Scientist: The target is a HicB-like antitoxin of toxin-antitoxin system domain-containing protein, from Bacteroidota.

Target sequence: MTITAIIEQGEDGWLVGQLKEFPAVIDQGKTVEELKQNLLAGLQFYLEVQADLTTQEYAGRTYTQESLVA

Starting nanobody, numbered sequentially: EVQLVESGGGLVQAGGSLGLSCSASGLLPVFGIMGWYRQAPGKQREFVARITISGSINYADTVKGRFTISRDNAKNTVYLQMNSLKPEDTAVYYCSSQPSLDERYWGQGTLVTVSS

Computed backbone of the complex, before any changes:
Amino acid sequence: MTITAIIEQGEDGWLVGQLKEFPAVIDQGKTVEELKQNLLAGLQFYLEVQADLTTQEYAGRTYTQESLVA
Amino acid sequence: EVQLVESGGGLVQAGGSLGLSCSASGLLPVFGIMGWYRQAPGKQREFVARITISGSINYADTVKGRFTISRDNAKNTVYLQMNSLKPEDTAVYYCSSQPSLDERYWGQGTLVTVSS
Repeated sequence: MTITAIIEQGEDGWLVGQLKEFPAVIDQGKTVEELKQNLLAGLQFYLEVQADLTTQEYAGRTYTQESLVA
Repeated sequence: EVQLVESGGGLVQAGGSLGLSCSASGLLPVFGIMGWYRQAPGKQREFVARITISGSINYADTVKGRFTISRDNAKNTVYLQMNSLKPEDTAVYYCSSQPSLDERYWGQGTLVTVSS
């Protein structure tokens, strides 16, 4: 699966980018390489928050978890 | 509806310090880019500082080393600590939130006056 950054020129020579597949993830960088790294770090935080919120919905319930690798 | 409310502005002597805060309410994404801009009388609005969900921080050169931006995601609040204030820092300070490339919200501003 490919994750795509949409990138625009921001202020003071900085770049601003947003993930196409995860539009809530937006970040900045001085270079394209830095921006890509920041977007991936932001995606990790986003996914961790979403996973925690999902787990909270199961508080007090009986469930199991299985890991999937794609 | 997204609302940004700035507070903490006021009159301060040159060399002094002042802390600003901005509370976000509504459907504001926790993970958007948040920041501060300012507009002095007769001038265009200028960038001051911004902070992102990854923790990336950027300051305008004119405030670097004197101003500190921080963010409390649990409260949807962003802060600007302003130290070593100068008369040229006098401006209306605006909070900004950018939840997407196409969408930006502004607060109504809080006035900071630095007397000599």

All structures and binding outcomes here are computational predictions, not experimental measurements.

What does the first step, S100→R in the binder's CDR3, do?

Colleague: Predicted affinity is essentially unchanged. Serine grazes the target's Q18 and I26, and arginine adds only a light touch on P23. New contacts elsewhere, including a salt bridge from binder R50 to target D12, bring no net gain, so the starting design stays.

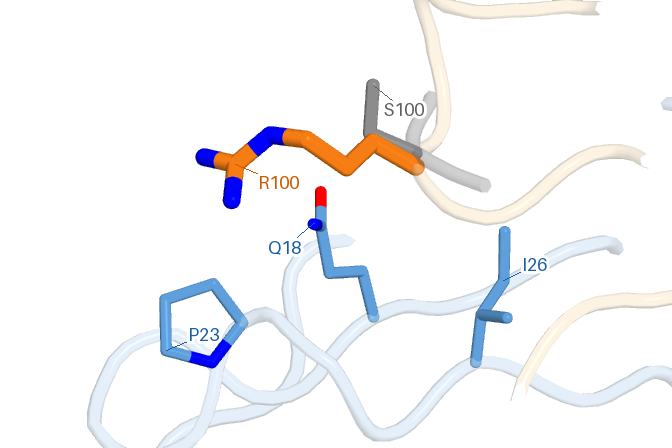
S100→R near target Q18, P23 and I26, with the old side chain gray, the new one orange and target residues blue. Only one of the repeated predictions is pictured each time, with dashes for its possible hydrogen bonds; some don't hold up in repeat predictions, and the text doesn't count them.

Scientist: What about F31→W, S56→G and L101→S, one in each CDR?

Colleague: Predicted affinity decreases, and the complex cannot be placed reliably. Originally, F31 lies against the target's helical F45, Y46 and V49, S56 hydrogen-bonds to its Q28, and L101 covers its I6, E8, V16 and Q18. Serine would offer much less nonpolar surface than leucine, but any of these changes could be responsible.

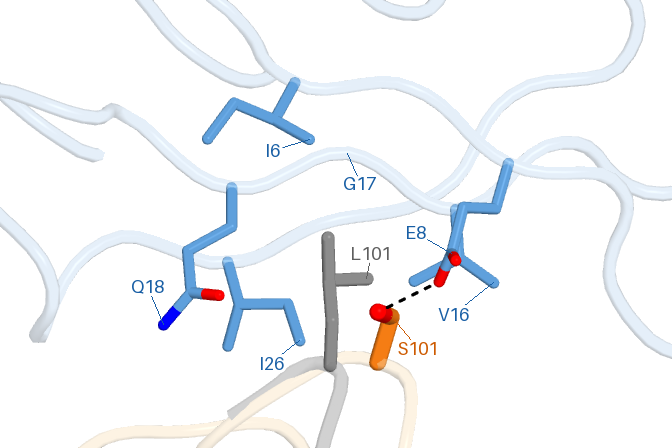
L101→S with target I6, E8, V16, G17, Q18 and I26.

Scientist: And R50→H and N58→I in CDR2, with Q98→F in CDR3?

Colleague: They lower predicted affinity and leave the binding geometry uncertain. In the starting design, R50 forms a salt bridge with target E11 and a hydrogen bond with Q28, N58 bonds to target W14, and Q98 rests on target I26. Isoleucine's side chain cannot hydrogen-bond, which may contribute.

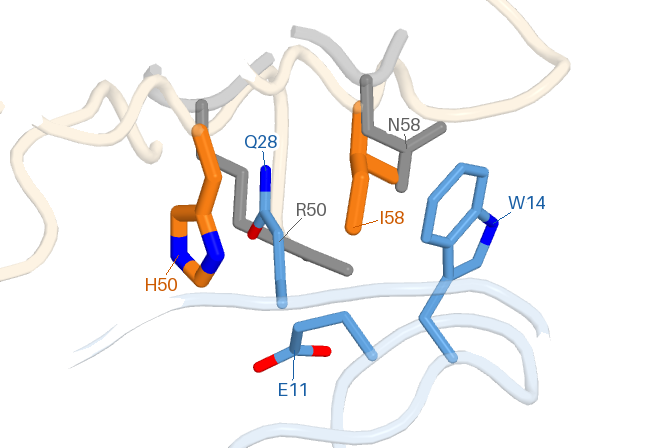
R50→H and N58→I with target E11, W14 and Q28.

Scientist: Suppose we combine R50→N, N58→Q and S100→R?

Colleague: Predicted affinity increases, making this the best design so far. N50 gives up the salt bridge but keeps the bond to target Q28. The longer Q58 trades its bond to target W14 for one to the backbone of E11, and lies against both residues. R100 still makes only glancing contact. Since it made no difference alone, the CDR2 pair is the likelier source of the gain.

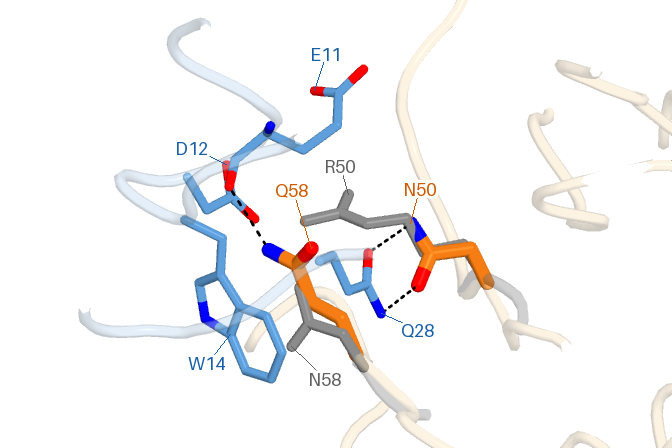
N58→Q and R50→N with target E11, D12, W14 and Q28.

Scientist: From there, what do T52→I, S56→F and Q58→S do in CDR2?

Colleague: Predicted affinity decreases sharply, with no dependable placement of the binder. T52, S56 and Q58 hydrogen-bond to the target's D27, Q28 and E11 backbone, respectively. Two hydroxyls give way to nonpolar groups while position 58 shortens, probably a poor match for this polar surface.

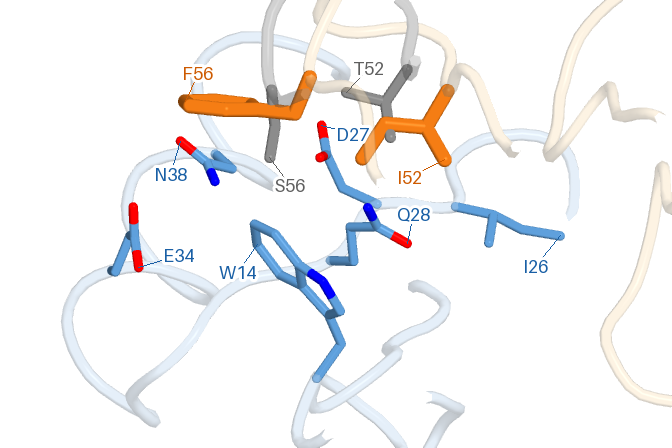
S56→F and T52→I with target W14, I26, D27, Q28, E34 and N38.

Scientist: How does T52→Y fare alone?

Colleague: It decreases predicted affinity. Tyrosine still touches target D27 and Q28 but loses threonine's hydrogen bond to D27. The binder's framework Y37 also loses its hold on target E11, while new contacts form with target A24, F45 and L53. The ring seems to shift the binder, suggesting that a compact hydrogen-bonding residue fits better.

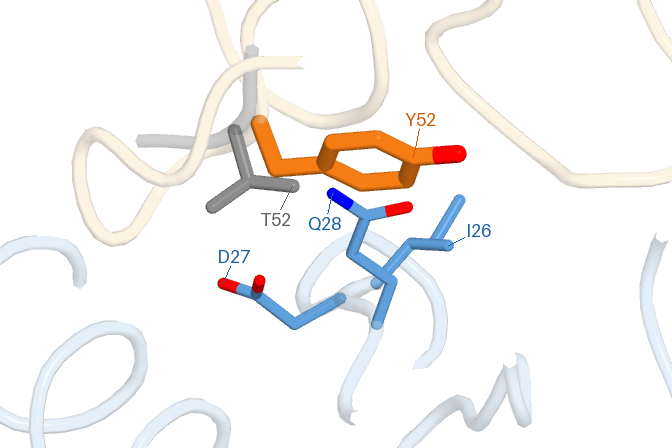
T52→Y with target I26, D27 and Q28.

Scientist: What about L28→Y and V30→F in CDR1, plus P99→V in CDR3?

Colleague: Predicted affinity increases, and all three carry forward. V30 has no consistent target contact, whereas F30 reaches the target's Y46 and V49, a hydrophobic patch suited to a ring. Y28 loses leucine's faint touch on target Q50, and V99, like proline, only skims the area around target P23 and I26. Binder L101 also recovers a backbone bond to target Q18. F30 is a plausible contributor, but its effect is not isolated.

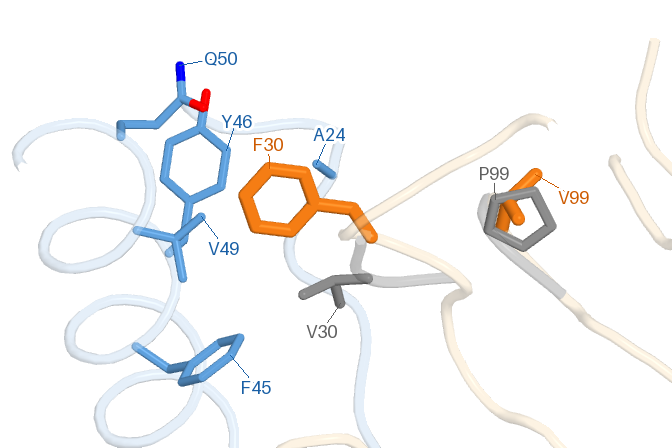
V30→F and P99→V with target A24, F45, Y46, V49 and Q50.

Scientist: And F30→I, T52→I and Q58→N on that design?

Colleague: There is a large decrease in predicted affinity, and the new contacts are too uncertain to read. The changes remove the ring beside target Y46 and V49 and the hydroxyl bonded to target D27, and shorten the amide that reaches target E11. These losses may add up.

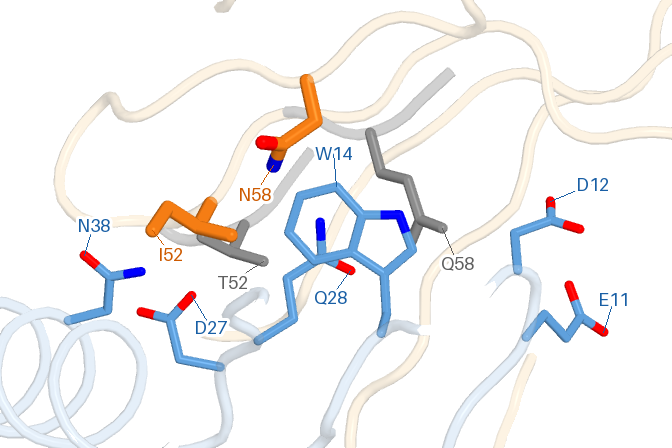
T52→I and Q58→N with target E11, D12, W14, D27, Q28 and N38.

Scientist: What happens with G32→E in CDR1, together with S56→V and R100→K?

Colleague: Predicted affinity goes down. E32, like glycine, only brushes target I26. V56 lacks serine's hydroxyl, though it bonds to target Q28 through its backbone and touches Q28 and N38. K100 has less contact with target Q18 than arginine, and binder S54 loses contact with target N38. No single culprit stands out.

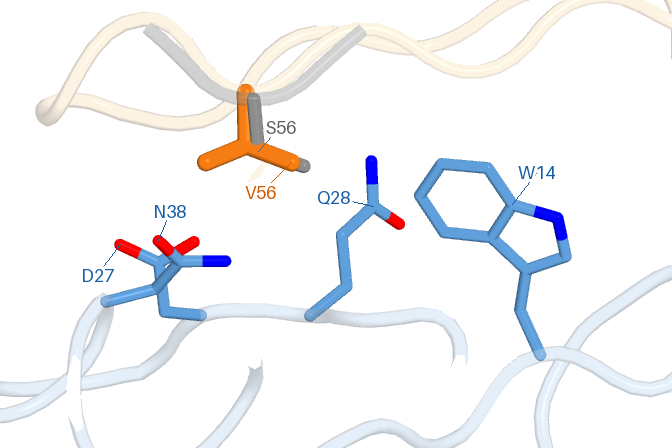
S56→V with target W14, D27, Q28 and N38.

Scientist: What does Q58→S do by itself?

Colleague: Predicted affinity decreases. Serine touches and hydrogen-bonds to target W14, but the bond to the E11 backbone is gone, and a new contact between binder P29 and target L53 does not compensate. The original asparagine also bonds to W14, so glutamine's advantage probably lies in its reach.

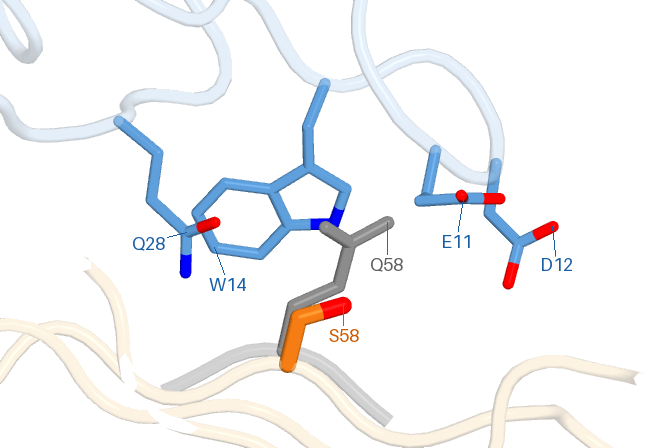
Q58→S with target E11, D12, W14 and Q28.

Scientist: How about G32→E, N50→D and I53→L?

Colleague: Together they decrease predicted affinity steeply. Locally, little differs: E32 grazes target I26, D50 keeps the bond to target Q28, and L53 touches target F45 as isoleucine does. However, binder Q58 loses its bond to the E11 backbone. Adding acidic groups near the target's acidic E11 and D27 may be unfavorable, though the contacts do not fully explain the drop.

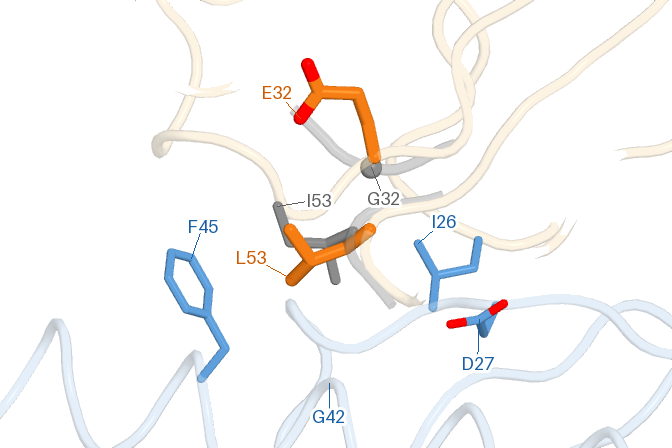
I53→L and G32→E with target I26, D27, G42 and F45.

Scientist: And P29→L in CDR1?

Colleague: Predicted affinity increases, so this becomes the best design so far. Proline just brushes target V49, and leucine has no lasting target contact, although binder I53 gains contact with target G42. Releasing proline's backbone constraint may let the loop settle differently, but direct contacts do not explain the gain.

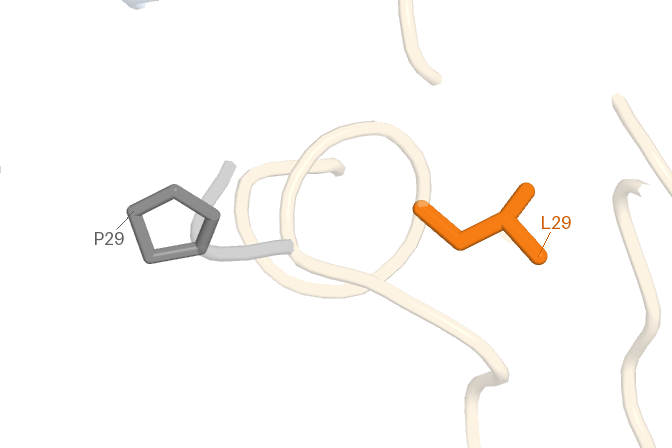
P29→L, with the old binder laid onto the new pose and no target residue close enough to draw.

Scientist: What follows from S56→N, V99→G and L101→F?

Colleague: Predicted affinity decreases greatly, and no trustworthy arrangement emerges. Beforehand, S56 bonds to target Q28, V99 skims target P23 and I26, and L101 fits against the target's strands at I6, E8 and V16 through Q18. Phenylalanine may fit that spot poorly, and glycine may loosen CDR3, but their effects cannot be separated.

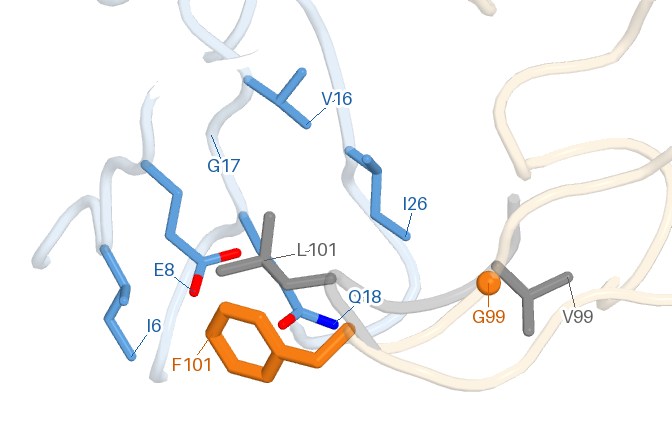
L101→F and V99→G with target I6, E8, V16, G17, Q18 and I26.

Scientist: What about I33→P in CDR1, with I53→V and S56→R?

Colleague: These bring a large decrease in predicted affinity. P33 keeps target I26 but loses D27, and the shorter V53 keeps target F45 but loses G42. R56 lies against target W14 instead of bonding to Q28. The binder's framework Y37 and F47 also lose target E11, suggesting that the disturbance spreads across the interface.

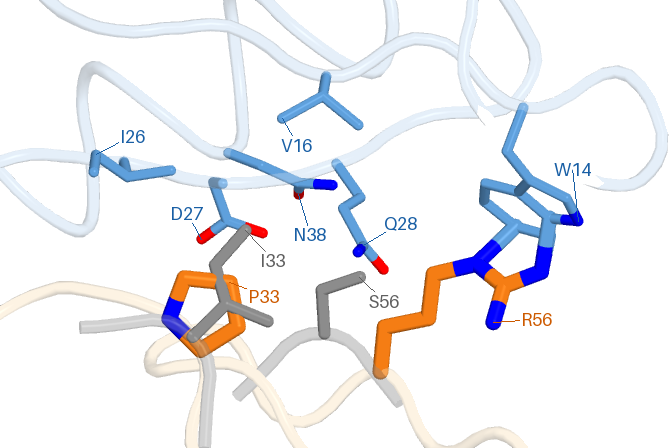
I33→P and S56→R with target W14, V16, I26, D27, Q28 and N38.

Scientist: And I53→R, S54→P and I57→L, all in CDR2?

Colleague: Predicted affinity falls a long way. R53 gains a salt bridge to target D27 and hydrogen bonds to N38, but P54 loses serine's bond to D27 and its contact with N38 and A41. L57 stays peripheral, like isoleucine. Binder S56 switches from target Q28 to D27, and binder R100 loses its grip on target Q18 and P23. The new salt bridge apparently cannot offset this disruption.

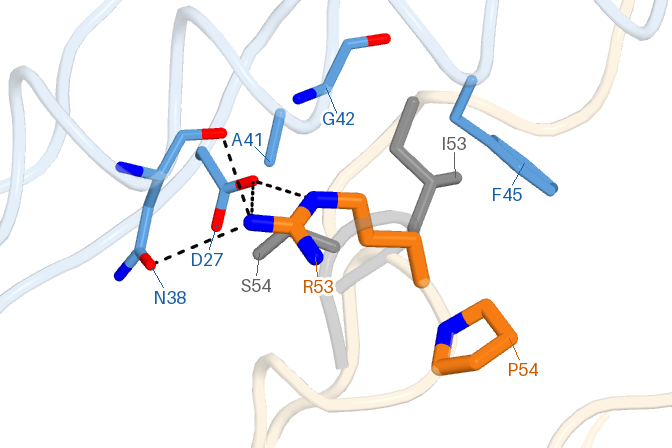
I53→R and S54→P with target D27, N38, A41, G42 and F45.

Scientist: Suppose we make N50→R and Q58→N, along with I53→S?

Colleague: Again, predicted affinity decreases sharply. R50 restores the salt bridge to target E11 and keeps the Q28 bond, but N58 bonds to target W14 instead of the E11 backbone. S53 still touches target F45 but loses G42, and binder F47 loses target E11. This fits the earlier preference for N50 with Q58, although the smaller, polar S53 may share the blame.

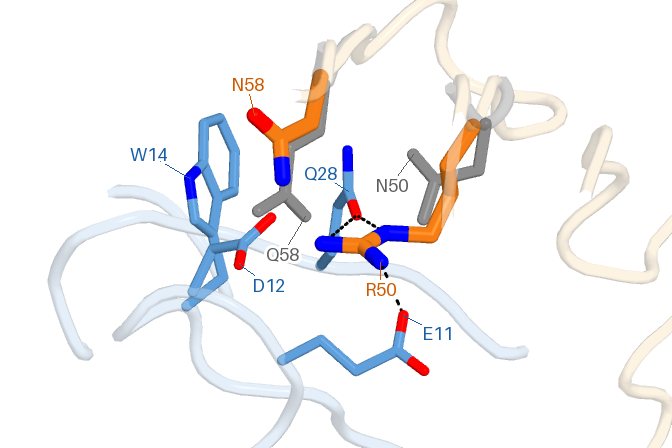
Q58→N and N50→R with target E11, D12, W14 and Q28.

Scientist: What do G32→I, S56→Y and R100→M do?

Colleague: They decrease predicted affinity greatly, leaving the binder's position unresolved. In the best design so far, G32 sits near target I26, S56 bonds to target Q28, and R100 touches target Q18 and P23 and bonds to the P23 backbone. Larger residues at 32 and 56 might crowd the interface, and methionine cannot replace arginine's bond.

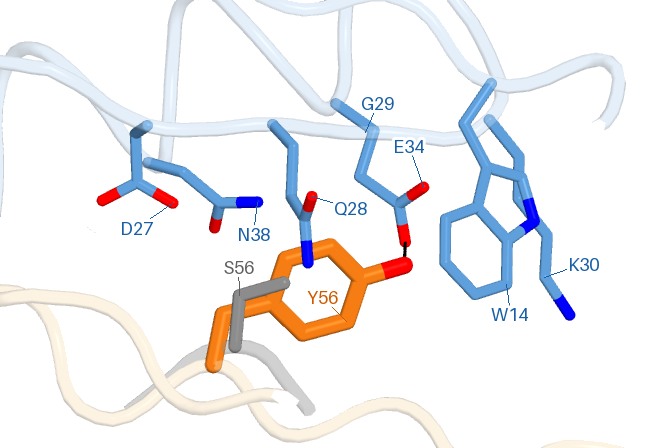
S56→Y with target W14, D27, Q28, G29, K30, E34 and N38.

Scientist: Which design comes out best overall?

Colleague: The one carrying L28→Y, P29→L, V30→F, R50→N, N58→Q, P99→V and S100→R. Its predicted affinity is far above the starting design's, and its interface is modelled with confidence.

Final sequence: EVQLVESGGGLVQAGGSLGLSCSASGLYLFFGIMGWYRQAPGKQREFVANITISGSIQYADTVKGRFTISRDNAKNTVYLQMNSLKPEDTAVYYCSSQVRLDERYWGQGTLVTVSS

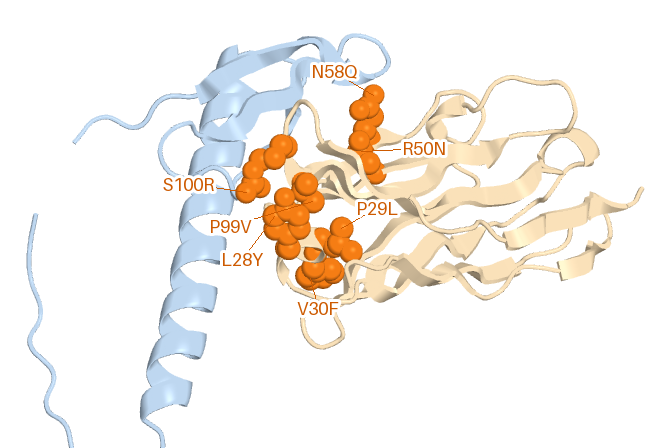
The final complex, with the target pale blue, the binder pale orange and side chains that differ from the start as orange spheres.

Scientist: So what does this target want from a binder?

Colleague: The predictions favor hydrophobic side chains on either side of a polar center. Binder F31 and I53 cover the target helix around F45, I33 meets target I26, and L101 fits the strands around target V16. Between them, compact polar residues supply hydrogen bonds: binder T52 and S54 to target D27, and N50 and S56 to target Q28. Binder Q58 reaches the backbone of target E11, which framework Y37 and F47 also touch, while binder R100 bonds to the target's P23 backbone. Leucine is favored over proline at binder position 29, and Y28, F30 and V99 help as a group, though none of these is a main contact in the final model.

The clearest things to avoid are tyrosine at binder position 52 and serine at 58, which each lower predicted affinity alone. Replacing binder G32, I53, S56 or L101 also looks risky, although that evidence comes only from combined changes. An added salt bridge is no guarantee of better predicted binding, especially when existing hydrogen bonds are lost along the way.